The target is an ABM domain-containing protein with the sequence: MVYTIVVHLYAKEGKEVEEKLRNKLIEASQVYSKDIETVGWHVMQDHQDPRKWCIVERYEHESSQKYHLGNPYWKTFDPYVIPLLDQPMDLRRFNELDTSKPVHVE

The starting antibody Fv, numbered sequentially along each chain, is: VH: QVQLQQSGPRLVRPSQTLSLTCAISGDSDSIDDEFWSWIRQSPSRGLEWLGRTYPKNPDNNYYAVSVKSRITVNPDTSRNQFTLQLNSVTPEDTALYYCAREEFLEYFSYVPAYWGQGTLVTVSS VL: QSALTQPASVSGSPGQSITISCTGTSSDVGRGNYVSWYQQHPDKAPKVLLYDVSSRPSGVSSRFSGSKSGNTASLTISGLQAEDQADYHCSSYAGSFYIVFGGGTKLTVL

Modelled complex:
């Protein structure tokens, strides 16, 4: 069952902050999406509020997260992103539901 | 295993600057690439995190609002140490001062994990 | 930044379970999952007991567990032992990446 993490980021104000965060998130997606057993590592910006950002991380299993956490890229990512944020990230963890089969709703 | 050894005066006069040094030794990563902090403890206020420095990128330097106007945390990587400077002290700054290395745990989670031995500083005339 | 609220003291008998609360606001404990717990024996520096609400560092007994609901985090100690008698502190990020501690809780094992 795919293990999914949804992360919400709230950036500081400013065009320079937005540009730095955009580029760093794109780089992070390119790096982390290649990790073993990573289904996807998607980055997005809220369509109306440029300070709101989202990351959707999808792993083959909950245990697959160890490959992401073991990637040394975090050492460059965390210190770059932390000063761009106005608050700590909101991280939520999910088991993705299997939608491939019919169900009956009462 | 990283070791943190503190030094500095135990008595400081009101309105002076409190300066403490934390020497870093042992099995540490590059000092530039770590988060170094100061915490103090008193009976009336418990533990108070004062601030941190990340020498490689000072944009990661954060200071508690209560001391922000008076505090500096200075790394000296050539000497494997970092210092606390707290200006214009009052008797309310009397506390047991600790230096620490914050350890990365996951997802931007950094906590003071390696602590010095503590230095009791009294601010009194 | 205000200290997080902890009870000043709690007590329990060996073998029992006890819970220590840590209450903050929506801007610290209630935001994300960045609550940590520390054990401090007399004349010693604090030691990390839990991080990220419920995660245990290597070498910390599974008798220590954590949870969070809303603006309140909880540390539970099961199978209470005499050596658990210590001060317990919580911490959280506050606002951005500032750390704020709770006032501390003295646990007495009777």
């Amino acid at each position: 069952m795919v293990y999914t993490i949804v992360v919400h980021l709230y950036a500081k104000e400013g065009k320079e902050v937005e540009e730095k965060l955009r580029n760093k998130l794109i780089e992070a997606s390119q790096v982390y999406s290649k990790d073993i057993e990573t289904v996807g590592w998607h980055v997005m910006q809220d369509h109306q509020d440029p300070r709101k950002w989202c990351i959707v991380e999808r792993y083959e299993h909950e245990s697959s997260q160890k490959y992401h956490l073991g990637n040394p890229y975090w050492k460059t990512f965390d210190p770059y992103v932390i000063p761009l944020l106005d608050q700590p990230m909101d991280l939520r963890r999910f088991n993705e539901l299997d939608t491939s089969k019919p169900v009956h709703v009462e | 295993q990283v070791q943190l050894q503190q030094s500095g005066p135990r008595l400081v006069r009101p309105s002076q600057t409190l300066s403490l040094t934390c020497a870093i030794s042992g099995d540490s990563d590059s000092i530039d690439d770590e988060f170094w902090s100061w915490i103090r403890q008193s009976p009336s206020r418990g533990l108070e995190w004062l601030g941190r420095t990340y020498p490689k990128n000072p944009d990661n330097n954060y200071y508690a609002v209560s001391v922000k106007s008076r505090i500096t945390v200075n790394p000296d990587t050539s000497r494997n140490q970092f210092t606390l400077q707290l200006n214009s002290v009052t008797p309310e700054d009397t506390a047991l001062y600790y230096c620490a290395r914050e350890e990365f745990l996951e997802y931007f989670s950094y906590v003071p994990a390696y602590w010095g031995q503590g230095t009791l500083v009294t601010v009194s005339s | 930044q205000s200290a997080l609220t902890q009870p000043a003291s709690v007590s329990g008998s060996p073998g029992q379970s006890i819970t220590i609360s840590c209450t903050g606001t929506s801007s610290d404990v209630g935001r994300g999952n960045y609550v940590s717990w520390y054990q401090q024996h007399p004349d010693k520096a604090p030691k990390v007991l839990l991080y990220d609400v419920s995660s245990r560092p290597s070498g910390v007994s599974s008798r220590f567990s954590g949870s969070k609901s809303g603006n309140t985090a909880s540390l539970t100690i099961s199978g209470l032992q005499a050596e658990d008698q210590a001060d317990y502190h919580c911490s959280s990020y506050a606002g951005s990446f500032y750390i704020v501690f709770g006032g501390g809780t003295k646990l007495t094992v009777l």

Every structure and binding outcome described here comes from computation rather than from experiment.

Round 1 introduces light Y34F in CDR-L1, and predicted binding is weaker than for the starting design, which serves as the reference. Either ring rests against target P88 and M89, although heavy Y110 loses contact with target I82 in the variant. The unchanged local contacts do not explain the preference for the hydroxyl.

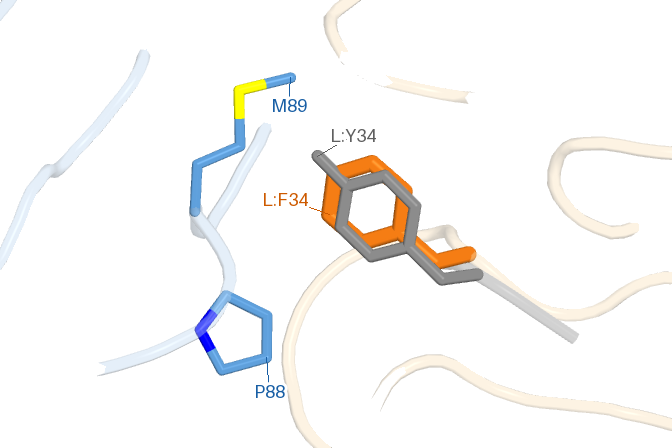
Light Y34F beside target P88 and M89, with the old side chain in gray, the new one in orange and target residues in blue. In every panel, a dashed line is a polar contact in that particular model; the text goes by what most predictions agree on, which may be fewer bonds.

In round 2, heavy N60D in CDR-H2 is predicted to be strongly deleterious. The asparagine lies against target P79 and P83 and hydrogen-bonds to the P79 backbone, whereas the aspartate variant cannot be placed reliably. Proline's backbone offers only an acceptor, so replacing an amide donor with a carboxylate probably removes that bond.

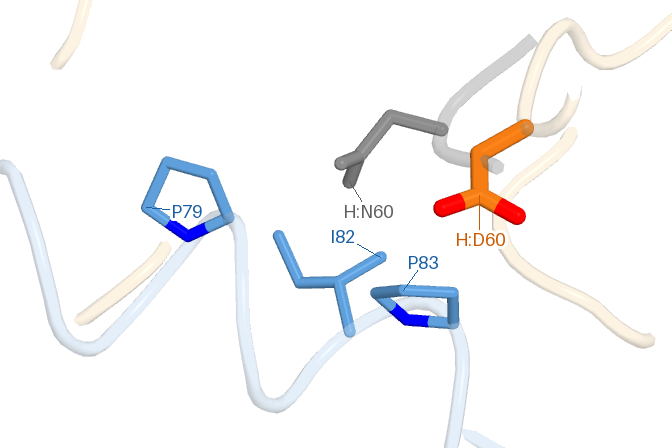
Heavy N60D laid onto the reference pose, near target P79, I82 and P83.

Round 3 tests light R31S in CDR-L1, and predicted affinity falls. Arginine touches and hydrogen-bonds to target Q87, while serine, presumably too short, makes no lasting contact. Light Y93 also loses its contact with target P88, as does heavy Y110 with target I82.

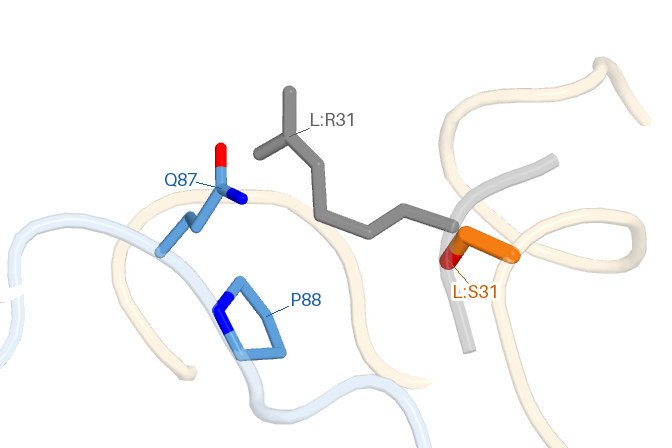
Light R31S with target Q87 and P88.

With heavy N60M in round 4, the modelled interface deteriorates sharply. No dependable binding arrangement emerges. Methionine is uncharged but, like aspartate, has no side-chain donor for the target P79 backbone, suggesting that both substitutions suffer from losing the amide.

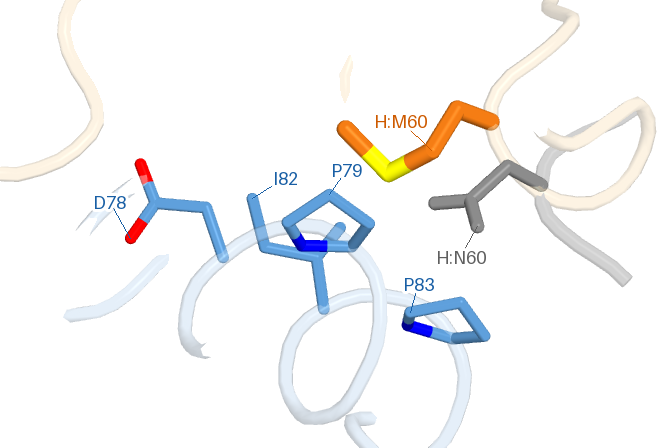
Heavy N60M with target D78, P79, I82 and P83.

Round 5 places heavy F104Y in CDR-H3, and the modelled interface improves. Tyrosine preserves the ring contact with target W74 and adds packing and a hydrogen bond with target D78, which also gains a bond from the heavy F108 backbone. The hydroxyl plausibly helps by engaging a polar neighbour without sacrificing aromatic packing. This variant becomes the reference.

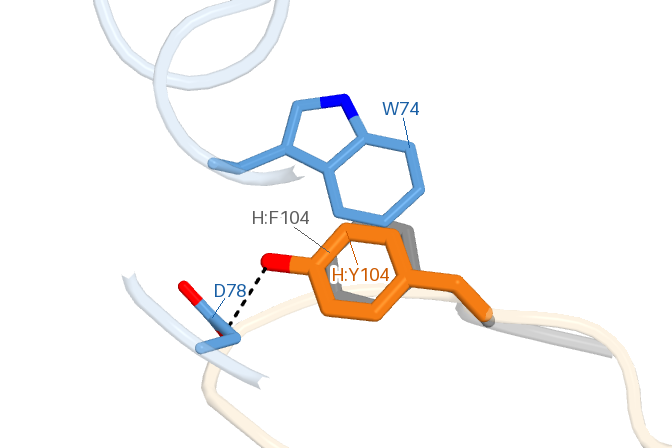
Heavy F104Y with target W74 and D78.

In round 6, light N33Q in CDR-L1 weakens predicted binding. Asparagine only grazes target L91, and the longer glutamine finds no consistent partner. So marginal a contact does not readily account for the decline.

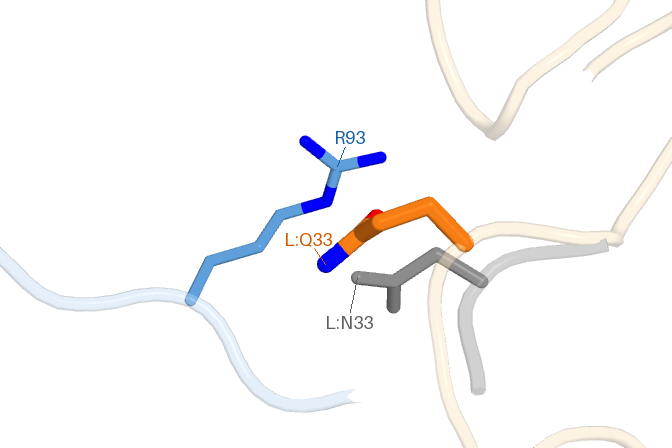
Light N33Q near target R93, with the reference binder laid onto the variant's pose.

Round 7 introduces heavy Y107M in CDR-H3, and predicted affinity rises. Tyrosine hydrogen-bonds to target E57 and Q65 and lies against E57, H68, L69, M89 and L91. Methionine instead reaches target V7, W41 and I55 on the strands and F77 on a helix. Its flexible, nonpolar chain appears to suit this hydrophobic cluster well enough to outweigh the lost bonds.

Its neighbours also adjust. Heavy F108 gains contact with target L9, and heavy Y110 leaves target I82 to take over packing and hydrogen bonding at target D78 from heavy Y104. The reference now carries heavy F104Y + Y107M.

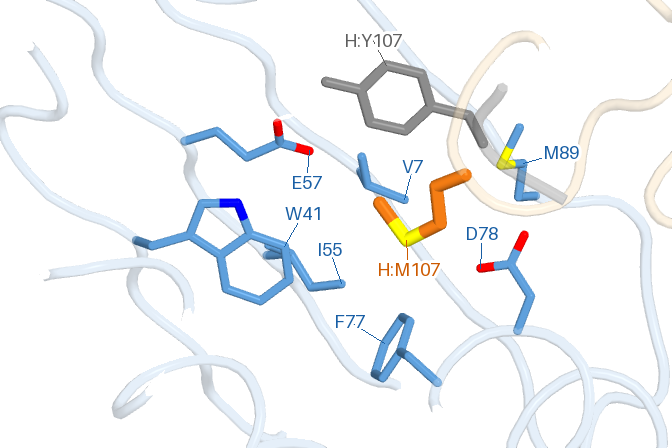
Heavy Y107M among target V7, W41, I55, E57, F77, D78 and M89.

Heavy F108E, the CDR-H3 substitution of round 8, makes predicted binding far weaker. Phenylalanine nestles among target L9, F77, D78, V81, I82, L85 and M89, with its backbone bonded to D78. The glutamate variant has no trustworthy placement, consistent with the cost of removing a large ring and burying charge in mostly nonpolar surroundings.

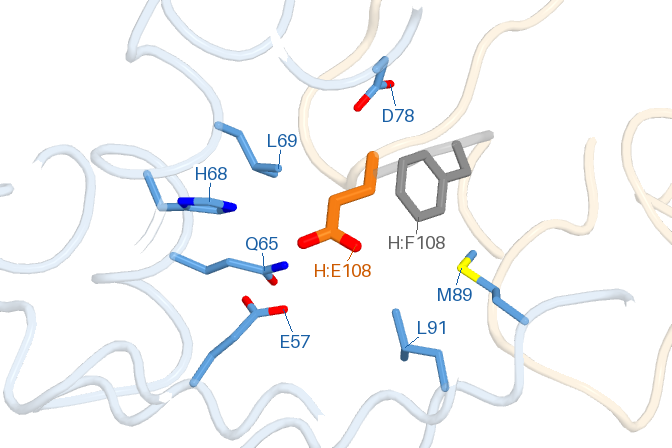
Heavy F108E laid onto the reference pose, with target E57, Q65, H68, L69, D78, M89 and L91.

Round 9 applies light N33Q to the current reference, and the substitution is predicted to be beneficial. Asparagine here rests against target R93, which glutamine only brushes, so the contacts leave the gain unexplained. The background differs from round 6 only by heavy Y107M, suggesting that a change in one chain can reverse the effect of a change in the other. Light N33Q joins the reference.

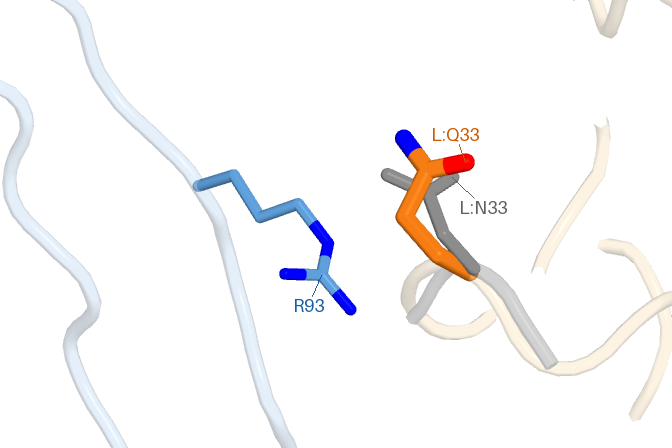
Light N33Q beside target R93.

In round 10, light G32V in CDR-L1 is predicted to be roughly neutral. Glycine forms a backbone-to-backbone hydrogen bond with target L91, while valine holds no steady contact. Heavy E106 meanwhile gains packing against target L69, which may offset the loss. The reference keeps glycine.

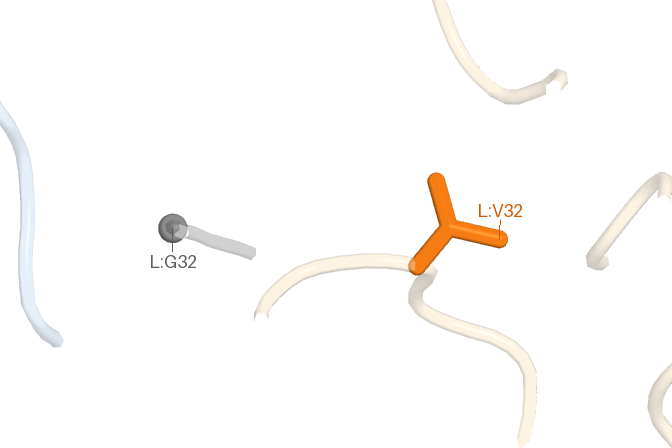
Light G32V, with the reference binder laid onto the variant's pose and no target residue close enough to draw.

Round 11 tests heavy F108R, and predicted affinity falls steeply. Arginine abandons the phenylalanine's hydrophobic contacts for a salt bridge with target E57 and packing against L91. Heavy E106 loses its hydrogen bond to target Q65 and its salt bridge with R93, and heavy M107 loses target V7. New contacts form between heavy E106 and target L69, heavy M107 and target R93, and light Y93 and target P88. These gains apparently cannot replace the buried ring and the interactions around it.

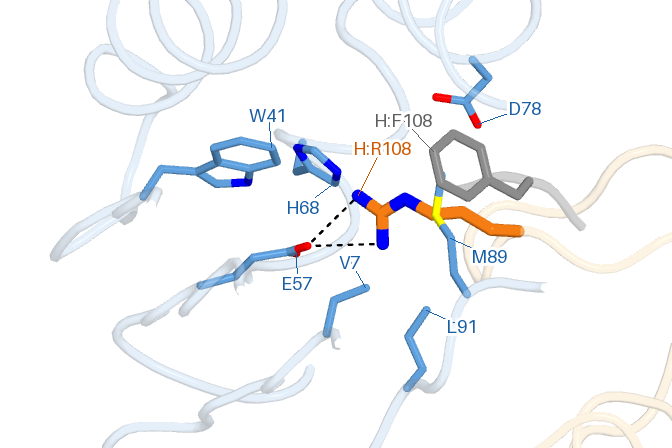
Heavy F108R with target V7, W41, E57, H68, D78, M89 and L91.

With heavy Y110V in CDR-H3, the modelled interface deteriorates markedly in round 12. Tyrosine lies against target W74 and D78 and hydrogen-bonds to the latter, whereas valine maintains no contact, probably for want of both reach and a hydroxyl. The binder shifts, and although heavy Y104 regains target D78, heavy N60 and Y62 lose their packing against target P79 and I82, respectively.

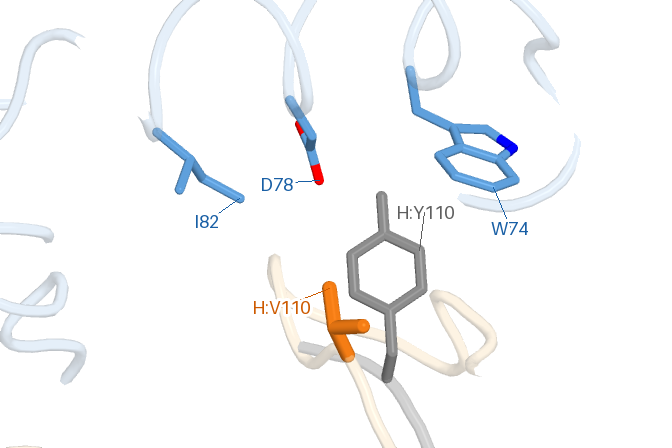
Heavy Y110V with target W74, D78 and I82.

Round 13 introduces heavy F108L, which is predicted to be severely deleterious. The extensive packing of phenylalanine gives way to a complex that cannot be modelled with confidence. Since leucine is also nonpolar, charge alone cannot explain the results at this position, and the size and flat shape of the ring seem to matter.

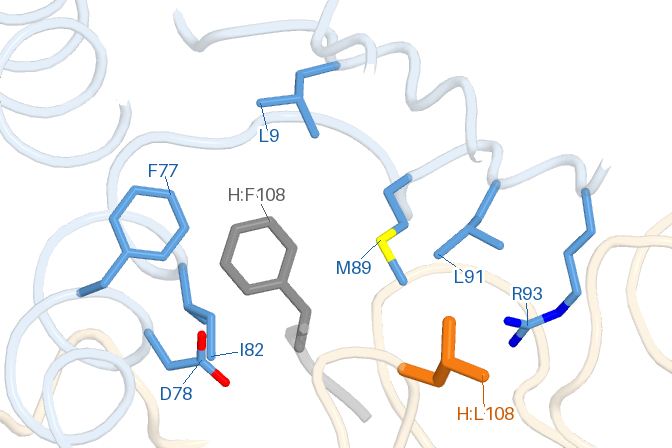
Heavy F108L laid onto the reference pose, with target L9, F77, D78, I82, M89, L91 and R93.

In round 14, heavy D59Y in CDR-H2 leaves predicted binding much weaker. Aspartate sits against target P83, while tyrosine merely skims target K66 in a displaced complex. Heavy N60 loses both its bond to the target P79 backbone and its contact with P83, suggesting that the bulky ring unseats this loop.

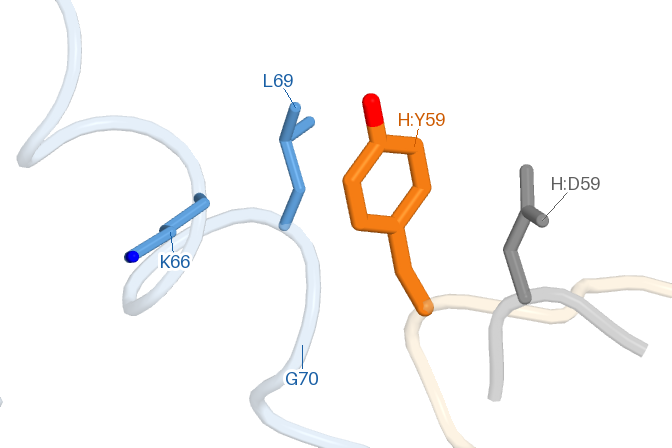
Heavy D59Y near target K66, L69 and G70, with the reference binder laid onto the variant's pose.

The best design overall is heavy F104Y + heavy Y107M + light N33Q. Its predicted binding is far stronger than that of the start, and its interface is modelled with confidence.

Its sequence is: VH: QVQLQQSGPRLVRPSQTLSLTCAISGDSDSIDDEFWSWIRQSPSRGLEWLGRTYPKNPDNNYYAVSVKSRITVNPDTSRNQFTLQLNSVTPEDTALYYCAREEYLEMFSYVPAYWGQGTLVTVSS VL: QSALTQPASVSGSPGQSITISCTGTSSDVGRGQYVSWYQQHPDKAPKVLLYDVSSRPSGVSSRFSGSKSGNTASLTISGLQAEDQADYHCSSYAGSFYIVFGGGTKLTVL

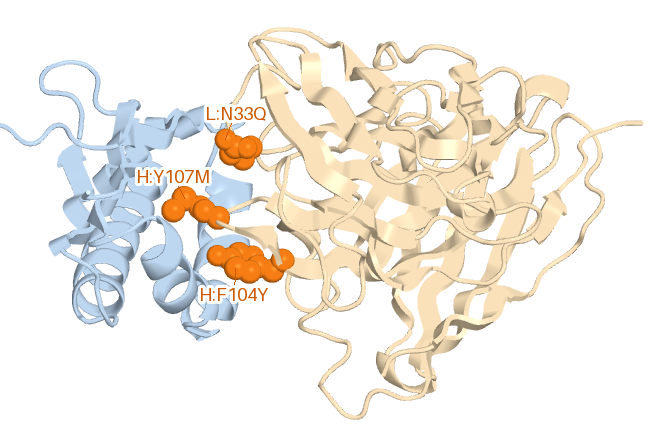
The whole final complex, with the target in pale blue, the binder in pale orange and the side chains of heavy F104Y + heavy Y107M + light N33Q as orange spheres.

Against this target, the predictions favor a hydrophobic core supplied by CDR-H3. Phenylalanine at heavy 108 fills the site lined by target L9, F77, V81, I82, L85 and M89, while a flexible methionine at heavy 107 reaches target V7, W41 and I55. Tyrosines at heavy 104 and 110 both meet target W74, and the latter hydrogen-bonds to D78.

Around this core, they favor a compact aspartate at heavy 59 beside target P83, an asparagine donor at heavy 60 for the target P79 backbone, and a long arginine at light 31, which in the best design bonds to the backbone of target P88 and M89. Tyrosine is preferred to phenylalanine at light 34, and glutamine at light 33 helps only with heavy M107 present. Heavy E106 and light D52 form salt bridges with target R93, though neither is tested by substitution. The changes to avoid are charge or a smaller aliphatic side chain at heavy 108, loss of the amide at heavy 60, a bulky ring at heavy 59, and short side chains at heavy 110 or light 31.